The helical site on this ParB-like partition protein from Actinomycetes poses a problem of mixed chemistry. A small nonpolar patch of alanine and leucine lies beside an arginine and a run of acidic residues, and a short loop presents polar backbone groups. A binder has to cover the nonpolar surface while compensating the polar groups that it strips of water. The starting design is a helical minibinder of 94 residues. All structures and effects on binding described here are computed estimates, and none has been tested by experiment.

Target sequence: MLSAGHARALLSLEDPEAQDRLATRIVAEGLSVRAVEEIVAMGEEGPRRTPPRGPRATSPALHKLAARLSDQFDTRVKVDMGRSKGKITVEFASIEDLERIVAVMTASETASSPG

Starting design: SLYEVRRAGRKFLRAHRVVVRNVKKAEPEKRDELKHLSKLKRRVMRAPTIYNFLEYLKNAGKIVKDSKSKDVKRSFKVLHREFLAFFDAVMANQ

In silico complex, binder last:
């Protein structure tokens, strides 16, 4: 569902291909306005003529960090740095997997969210 | 207010006409694309829905995207600004 907030974020993009890709993604994934604003701020829907080669890293340090987190969480982790913010993406296969990952993140937390 | 919507609409229409003029001068082969854009402009003015705003900007961007004309590019920046202001005025008054 496309709201005025979604539209405003899309209209801030001058590139019609970026607009189209993000609009399709909003509908397909049910993205919130806040999520769309984050995507725009990171520049993930900027001009793109070539297939992605993988996560966008701005330095070798970010790549090494992603690898360390992947080992620690025992799952795929991507670290992306945009123009105004960064993003860490952690994949999980189930709620139990997510709870395990959250426990690792907090280290000292014993409580988990009820499903 | 209706005054703010009307004022923003006039600025958008003026900016639209400047872009059309500049594209006609620099890229006369885009006549059919400009006709379509003017149809979309009329649609926005008659029914300023989210969909009609999005369709207009997408098509304006396509027309301007590969232009080598500084006048086209500069006038599109103005159009984009006035278009967003018009969208904001419309949404604030619904």

The binder meets the site with its third and fourth helices. Binder L54, L57, F83, L84 and F87 surround target L11, while I50 and M91 lie against target A4. Salt bridges join binder K58 to target D20, K65 to target D15 and E17, K77 to target E14, and D88 to target R8. Every substitution below is in the binder, and each design is built from and compared with the current lead, initially the starting design.

The first design, I50L/F53L, is a far poorer predicted binder. Both positions are in helix 3, where I50 rests against target S3, A4 and A7 and F53 only grazes target L11. The variant cannot be placed reliably on the target. Both substitutions preserve nonpolar character, so side-chain shape or size probably matters, although either could be responsible.

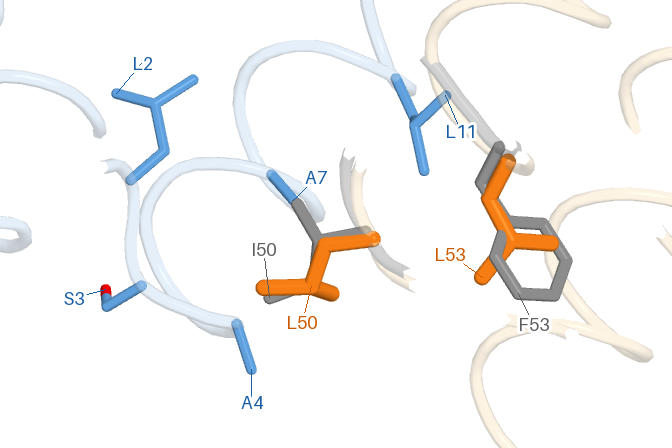
The I50L/F53L substitutions with target L2, S3, A4, A7 and L11, showing old side chains in gray, new ones in orange and target residues in blue. Only one of the repeated predictions is pictured each time, with dashes for its possible hydrogen bonds; the text goes by what most predictions agree on, which may be fewer bonds.

For F76K/D88W, the predicted effect is strongly negative. In the current lead, these helix 4 residues contact target E14 and R8, respectively; the variant has no well-defined binding mode. Tryptophan cannot replace the charge pairing of D88 with target R8, and any attraction between the new lysine and target E14 appears insufficient to compensate.

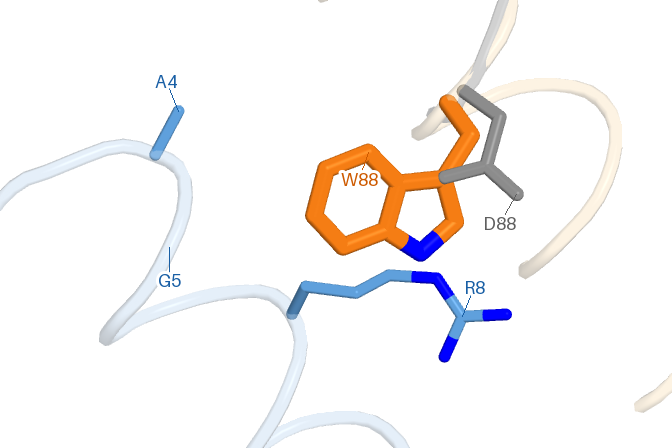
D88W near target A4, G5 and R8, with the variant superimposed on the earlier design's pose.

Predicted affinity also falls sharply with F76L/F83R. This design removes the aromatic rings that helix 4 sets against target E14 and L11, and no dependable complex emerges. A charged arginine beside target L11 would plausibly be costly to bury, but its effect cannot be separated from that of F76L.

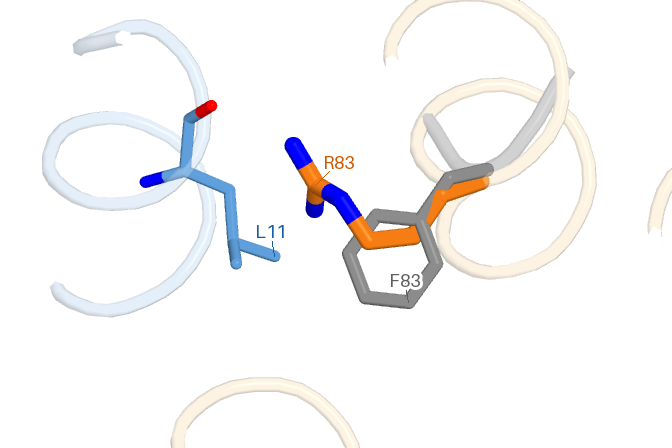
F83R beside target L11, with the variant overlaid on the earlier design's pose.

With L57M/H80K, the modelled interface deteriorates. Methionine in helix 3 maintains the contact that L57 makes with target L11. In helix 4, H80 hydrogen-bonds to the backbone of target L11 and lies against S12 and E14, whereas lysine bonds to the backbone of target S12 and L13 and no longer touches E14. Binder K77 also loses its salt bridge to target E14. The losses around this glutamate may outweigh the new contacts of binder L54 with target A7 and binder F87 with target A4.

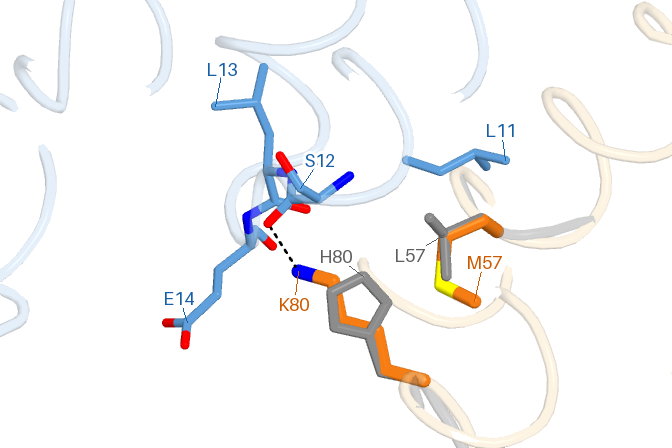
L57M/H80K with target L11, S12, L13 and E14, with the old binder superimposed on the new pose.

S38G/L57N is a better predicted binder and becomes the current lead. Where L57 offers only nonpolar contact with target L11, asparagine keeps that contact and adds hydrogen bonds to target Q19 and to the backbone of target L11 and L13. Nearby, binder F53 settles against target L11, L54 gains a backbone hydrogen bond with target Q19, and K58 reaches target P16. A short amide, able to both donate and accept hydrogen bonds, seems well suited to the place where the target helix turns into a loop. Position 38, in helix 2, has no persistent target contact before or after, so L57N is the likelier cause, though it is not tested alone.

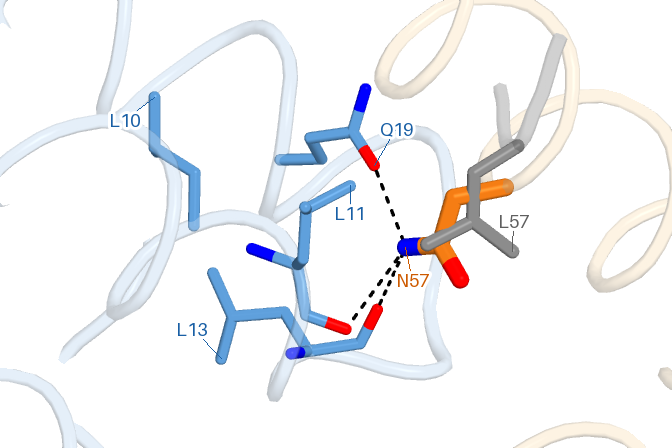
L57N with target L10, L11, L13 and Q19.

On this new background, I50L/D88S lowers predicted affinity steeply. In the current lead, I50 touches target A4 and A7 and D88 pairs with target R8, but the variant's placement is too uncertain to assign contacts. Serine removes the charge and leucine moves the side-chain branch point. Each position has already featured in an unfavorable pair, and either may contribute here.

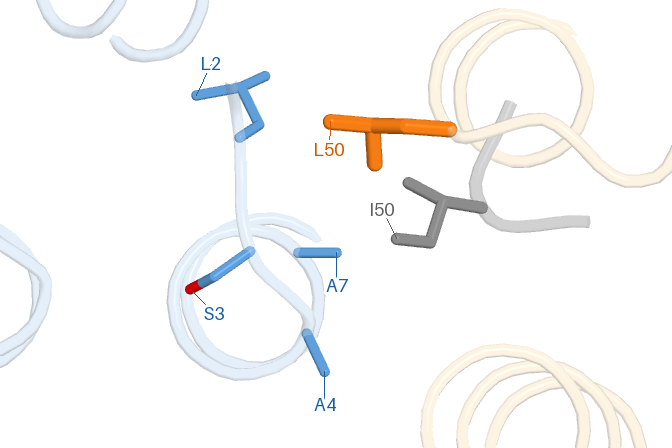
I50L with target L2, S3, A4 and A7.

K58R/D88W is a much poorer predicted binder, with no reliable bound arrangement. Binder K58, in helix 3, lies along target P16 and pairs with target D20, a pairing that arginine could in principle preserve. Tryptophan again removes the acidic partner of target R8 and adds considerable bulk, making D88W the more plausible cause without clearing K58R.

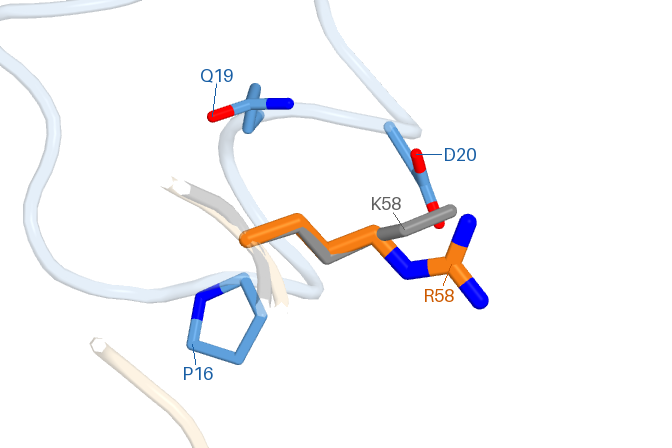
K58R near target P16, Q19 and D20, with the variant placed on the earlier design's pose.

Predicted affinity rises with E33Q/Y51D, and both substitutions are carried forward. Neither position 33 in helix 2 nor position 51 in helix 3 contacts the target consistently in either design. The only contact gained is between binder L84 and target S12. An indirect effect on the binder's helices is possible, but the contacts do not establish a cause.

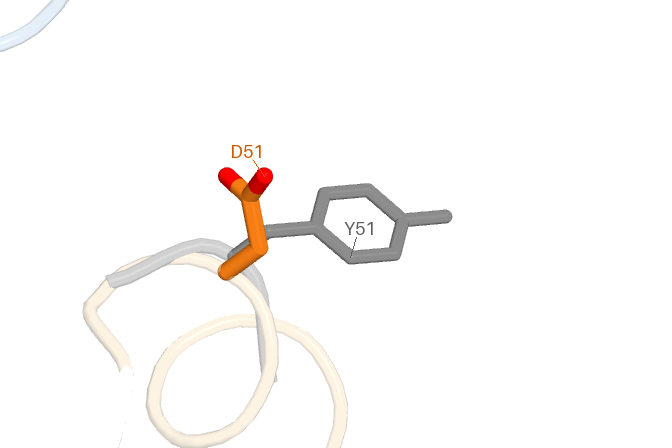
Y51D, with no target residue close enough to be drawn.

The modelled interface deteriorates markedly with F53L/F76H. The phenylalanines contact target L11 and E14, respectively, and neither replacement keeps a stable hold on the target. Binder N57 loses its hydrogen bond to the target L11 backbone, and L54 loses its backbone bond with target Q19 while gaining contact with A7. Binder I50 trades target A7 for S3. These shifts suggest that one or both rings help hold helix 3 in position for its hydrogen bonds.

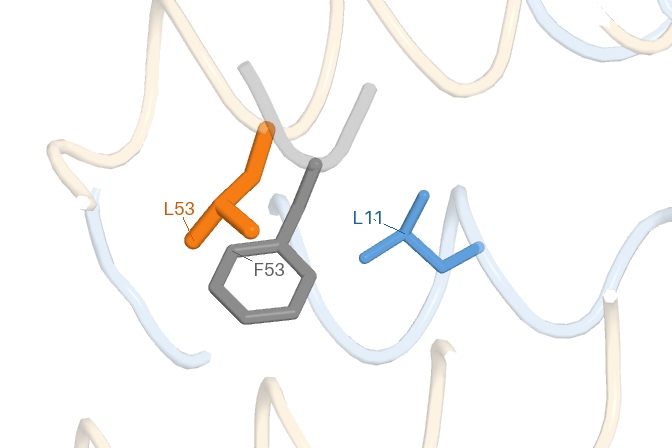
F53L beside target L11.

V20A/T49V has a positive predicted effect, and this design becomes the current lead. Binder position 20 is in helix 1 and position 49 is in the loop before helix 3; neither has a lasting target contact before or after substitution. At the interface, binder I50 merely loses its contact with target A4, so the contacts leave the improvement unexplained.

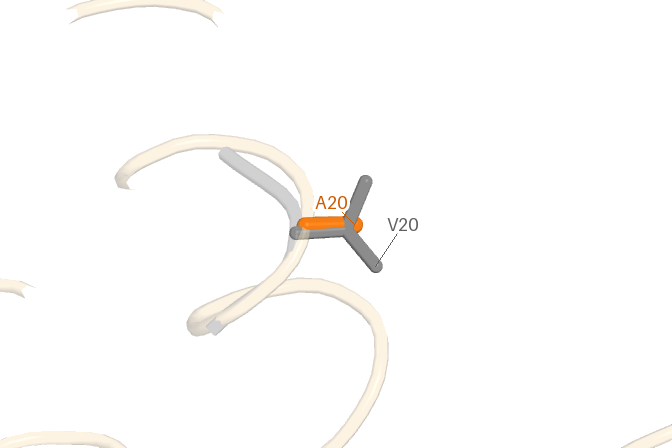
Binder substitution V20A, with no target residue near enough to show.

K11A/S67E is a poorer predicted binder. Binder position 11 in helix 1 and position 67 in a loop make no regular contact with the target in either form, yet binder K65 loses its salt bridge to target D15. Both substitutions make the binder more negative, which may be unfavorable near this acidic stretch of the target.

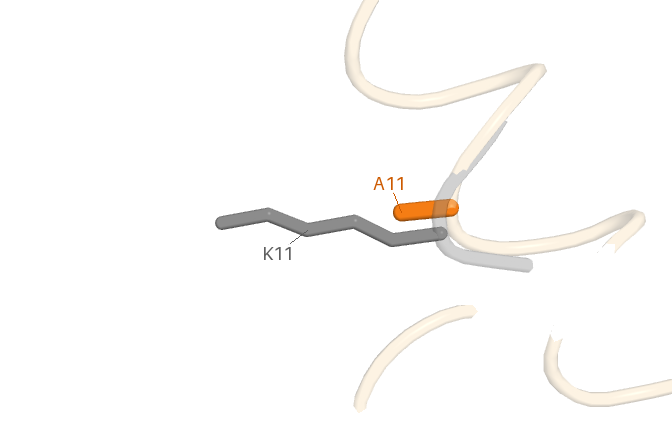
Binder substitution K11A, with no target residue within drawing range.

With L54M/K58L, predicted affinity falls substantially. Methionine retains the contacts of L54 with target L10 and L11 and touches Q19, but the backbone hydrogen bond with that glutamine disappears. Leucine at position 58 still meets target P16 but cannot form the salt bridge to target D20. Since the nonpolar contacts survive, the lost polar interactions are the likely explanation.

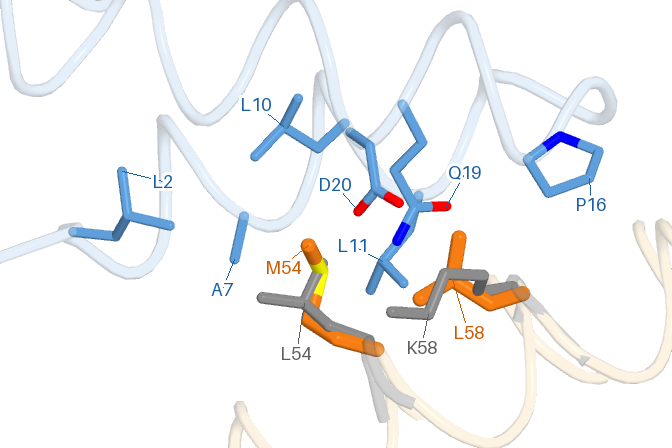
L54M/K58L with target L2, A7, L10, L11, P16, Q19 and D20.

The predicted effect of F53N/L54I is strongly negative. Asparagine at position 53 still touches target L11, though it offers much less nonpolar surface than phenylalanine. Isoleucine at position 54 keeps the backbone hydrogen bond with target Q19 but loses contact with target L10 and L11. Branching closer to the backbone may prevent it from reaching these leucines, and the hydrogen bond alone does not appear to make up for the thinner packing.

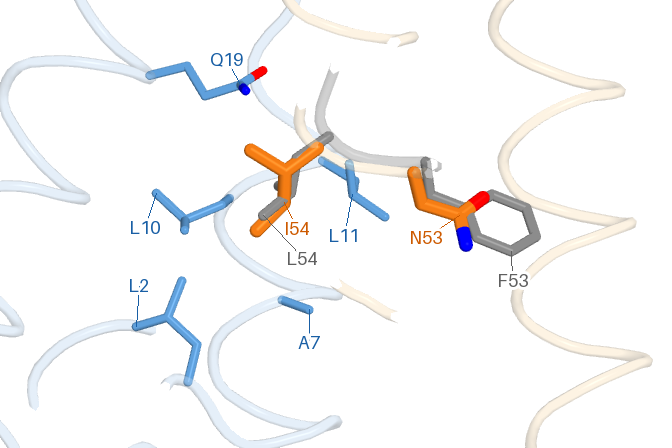
F53N/L54I with target L2, A7, L10, L11 and Q19.

F53S/F87V is likewise a far poorer predicted binder. In helix 4, F87 spans target A7, R8 and L11, whereas valine reaches only L11. Serine at position 53 remains in contact with target L11, and binder I50 regains target A4. Replacing both rings with small side chains probably leaves the nonpolar patch poorly covered.

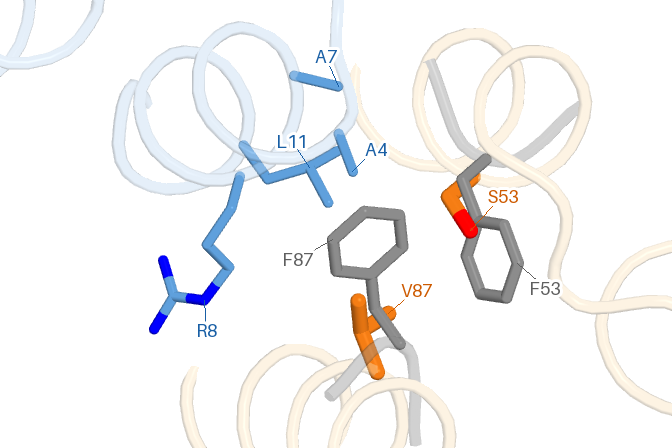
F53S/F87V with target A4, A7, R8 and L11.

F53V/L84D produces a large fall in predicted affinity. In the current lead, F53 touches target L11, and L84 in helix 4 fits against target R8, L11 and S12. The variant yields no trustworthy complex. Although aspartate might pair with target R8, it would also bring a charge next to L11, a likely penalty on top of any cost of shrinking F53.

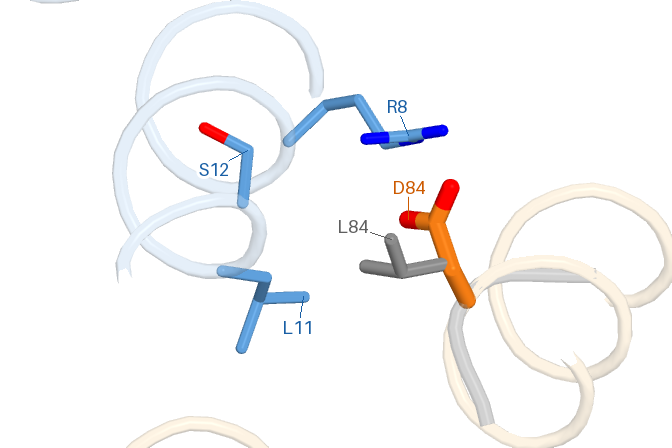
L84D near target R8, L11 and S12, with the variant superimposed on the earlier design's pose.

The modelled interface deteriorates severely with K58M/L84K. Methionine lies against target P16, Q19 and D20 but lacks the charge for the salt bridge that K58 makes. Lysine at position 84 keeps target L11 and gives up R8 and S12. Binder F53 also loses contact with target L11, N57 loses its bond to that residue's backbone, and D88 no longer fits closely against target R8. Both the missing salt bridge and a positive charge placed near target R8 could contribute.

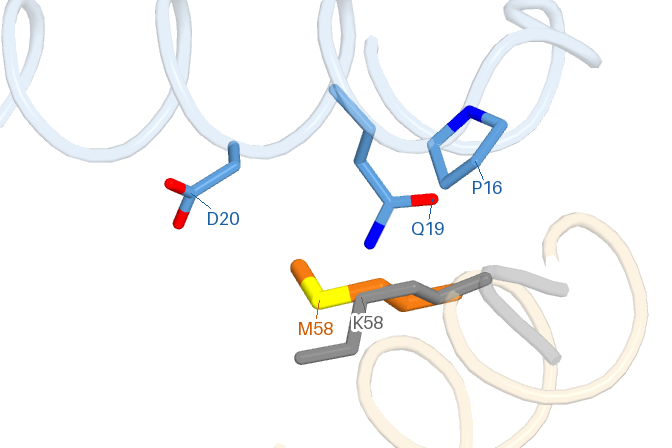
K58M with target P16, Q19 and D20.

F53R/D88E is a much poorer predicted binder, and its position on the target is unresolved. Arginine introduces a charge where F53 meets target L11, while glutamate keeps the charge that D88 presents to target R8 but extends it by a methylene group. F53R is chemically the more drastic substitution, although the salt bridge may also be sensitive to length.

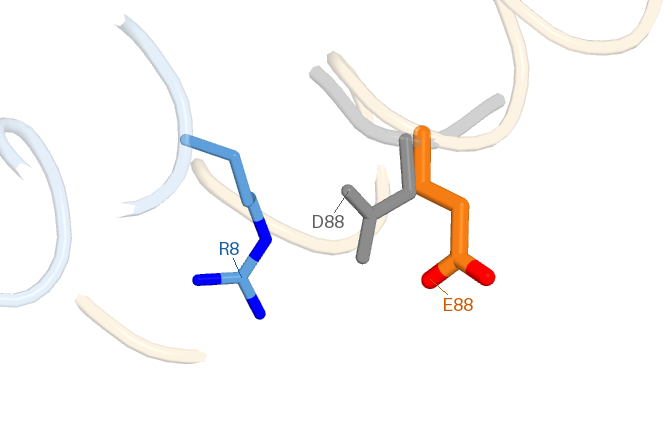
D88E beside target R8, with the variant overlaid on the earlier design's pose.

For F76K/F87M, the predicted effect is large and negative. The design removes the ring that lies against target E14 and the ring that covers target A7, R8 and L11, and no credible binding mode remains. Flexible side chains may be poor replacements for these broad, rigid surfaces. F76K also appears in an earlier unfavorable pair, so the effect of F87M itself is uncertain.

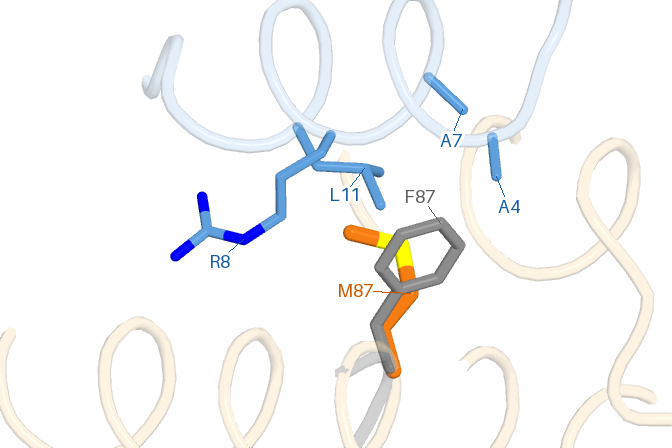
F87M near target A4, A7, R8 and L11, with the variant placed on the earlier design's pose.

The best design overall is V20A/E33Q/S38G/T49V/Y51D/L57N. It is a far better predicted binder than the starting design, and its interface is modelled with confidence. Of its substitutions, only L57N contacts the target directly.

Final design: SLYEVRRAGRKFLRAHRVVARNVKKAEPEKRDQLKHLGKLKRRVMRAPVIDNFLEYNKNAGKIVKDSKSKDVKRSFKVLHREFLAFFDAVMANQ

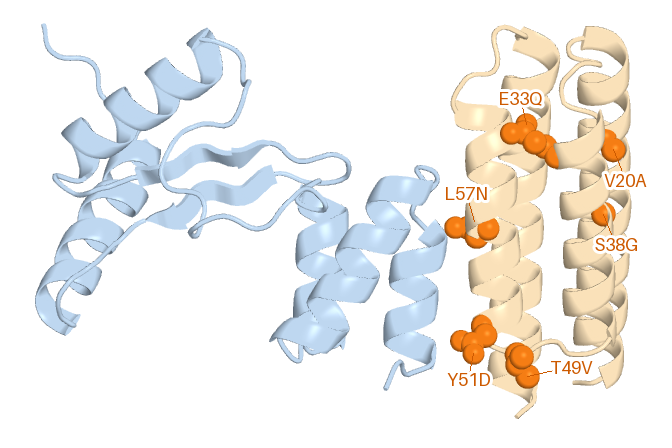
The whole final complex, with the target in pale blue, the binder in pale orange and side chains that differ from the start as orange spheres.

For this target, the predictions favor a nonpolar enclosure around target L11, formed by binder F53, L54, F83, L84 and F87 and extended by I50 and M91 over target A7 and A4. The preferred side chains are aromatic at positions 53, 83 and 87, leucine at 54 and 84, and isoleucine at 50. Where the target helix gives way to a loop, the models favor hydrogen-bonding partners: asparagine at binder position 57 for target Q19 and the backbone of L11 and L13, and histidine at binder position 80 for the target L11 backbone. At the rim, they favor the F76 ring against target E14 and complementary charges, with binder K58 facing target D20, K65 facing target D15 and E17, K77 facing target E14, and D88 facing target R8.

The predictions disfavor designs that shrink the aromatic residues, alter the branching of the aliphatic ones, put charge beside target L11 or remove the rim's salt bridges. Because the substitutions come in pairs, these preferences are firmer as a pattern than at any single position, and changes away from the interface can move predicted affinity in either direction. The pattern favored is close nonpolar packing on the target's central leucine, a short polar side chain at the adjacent backbone, and matched charges around the edge.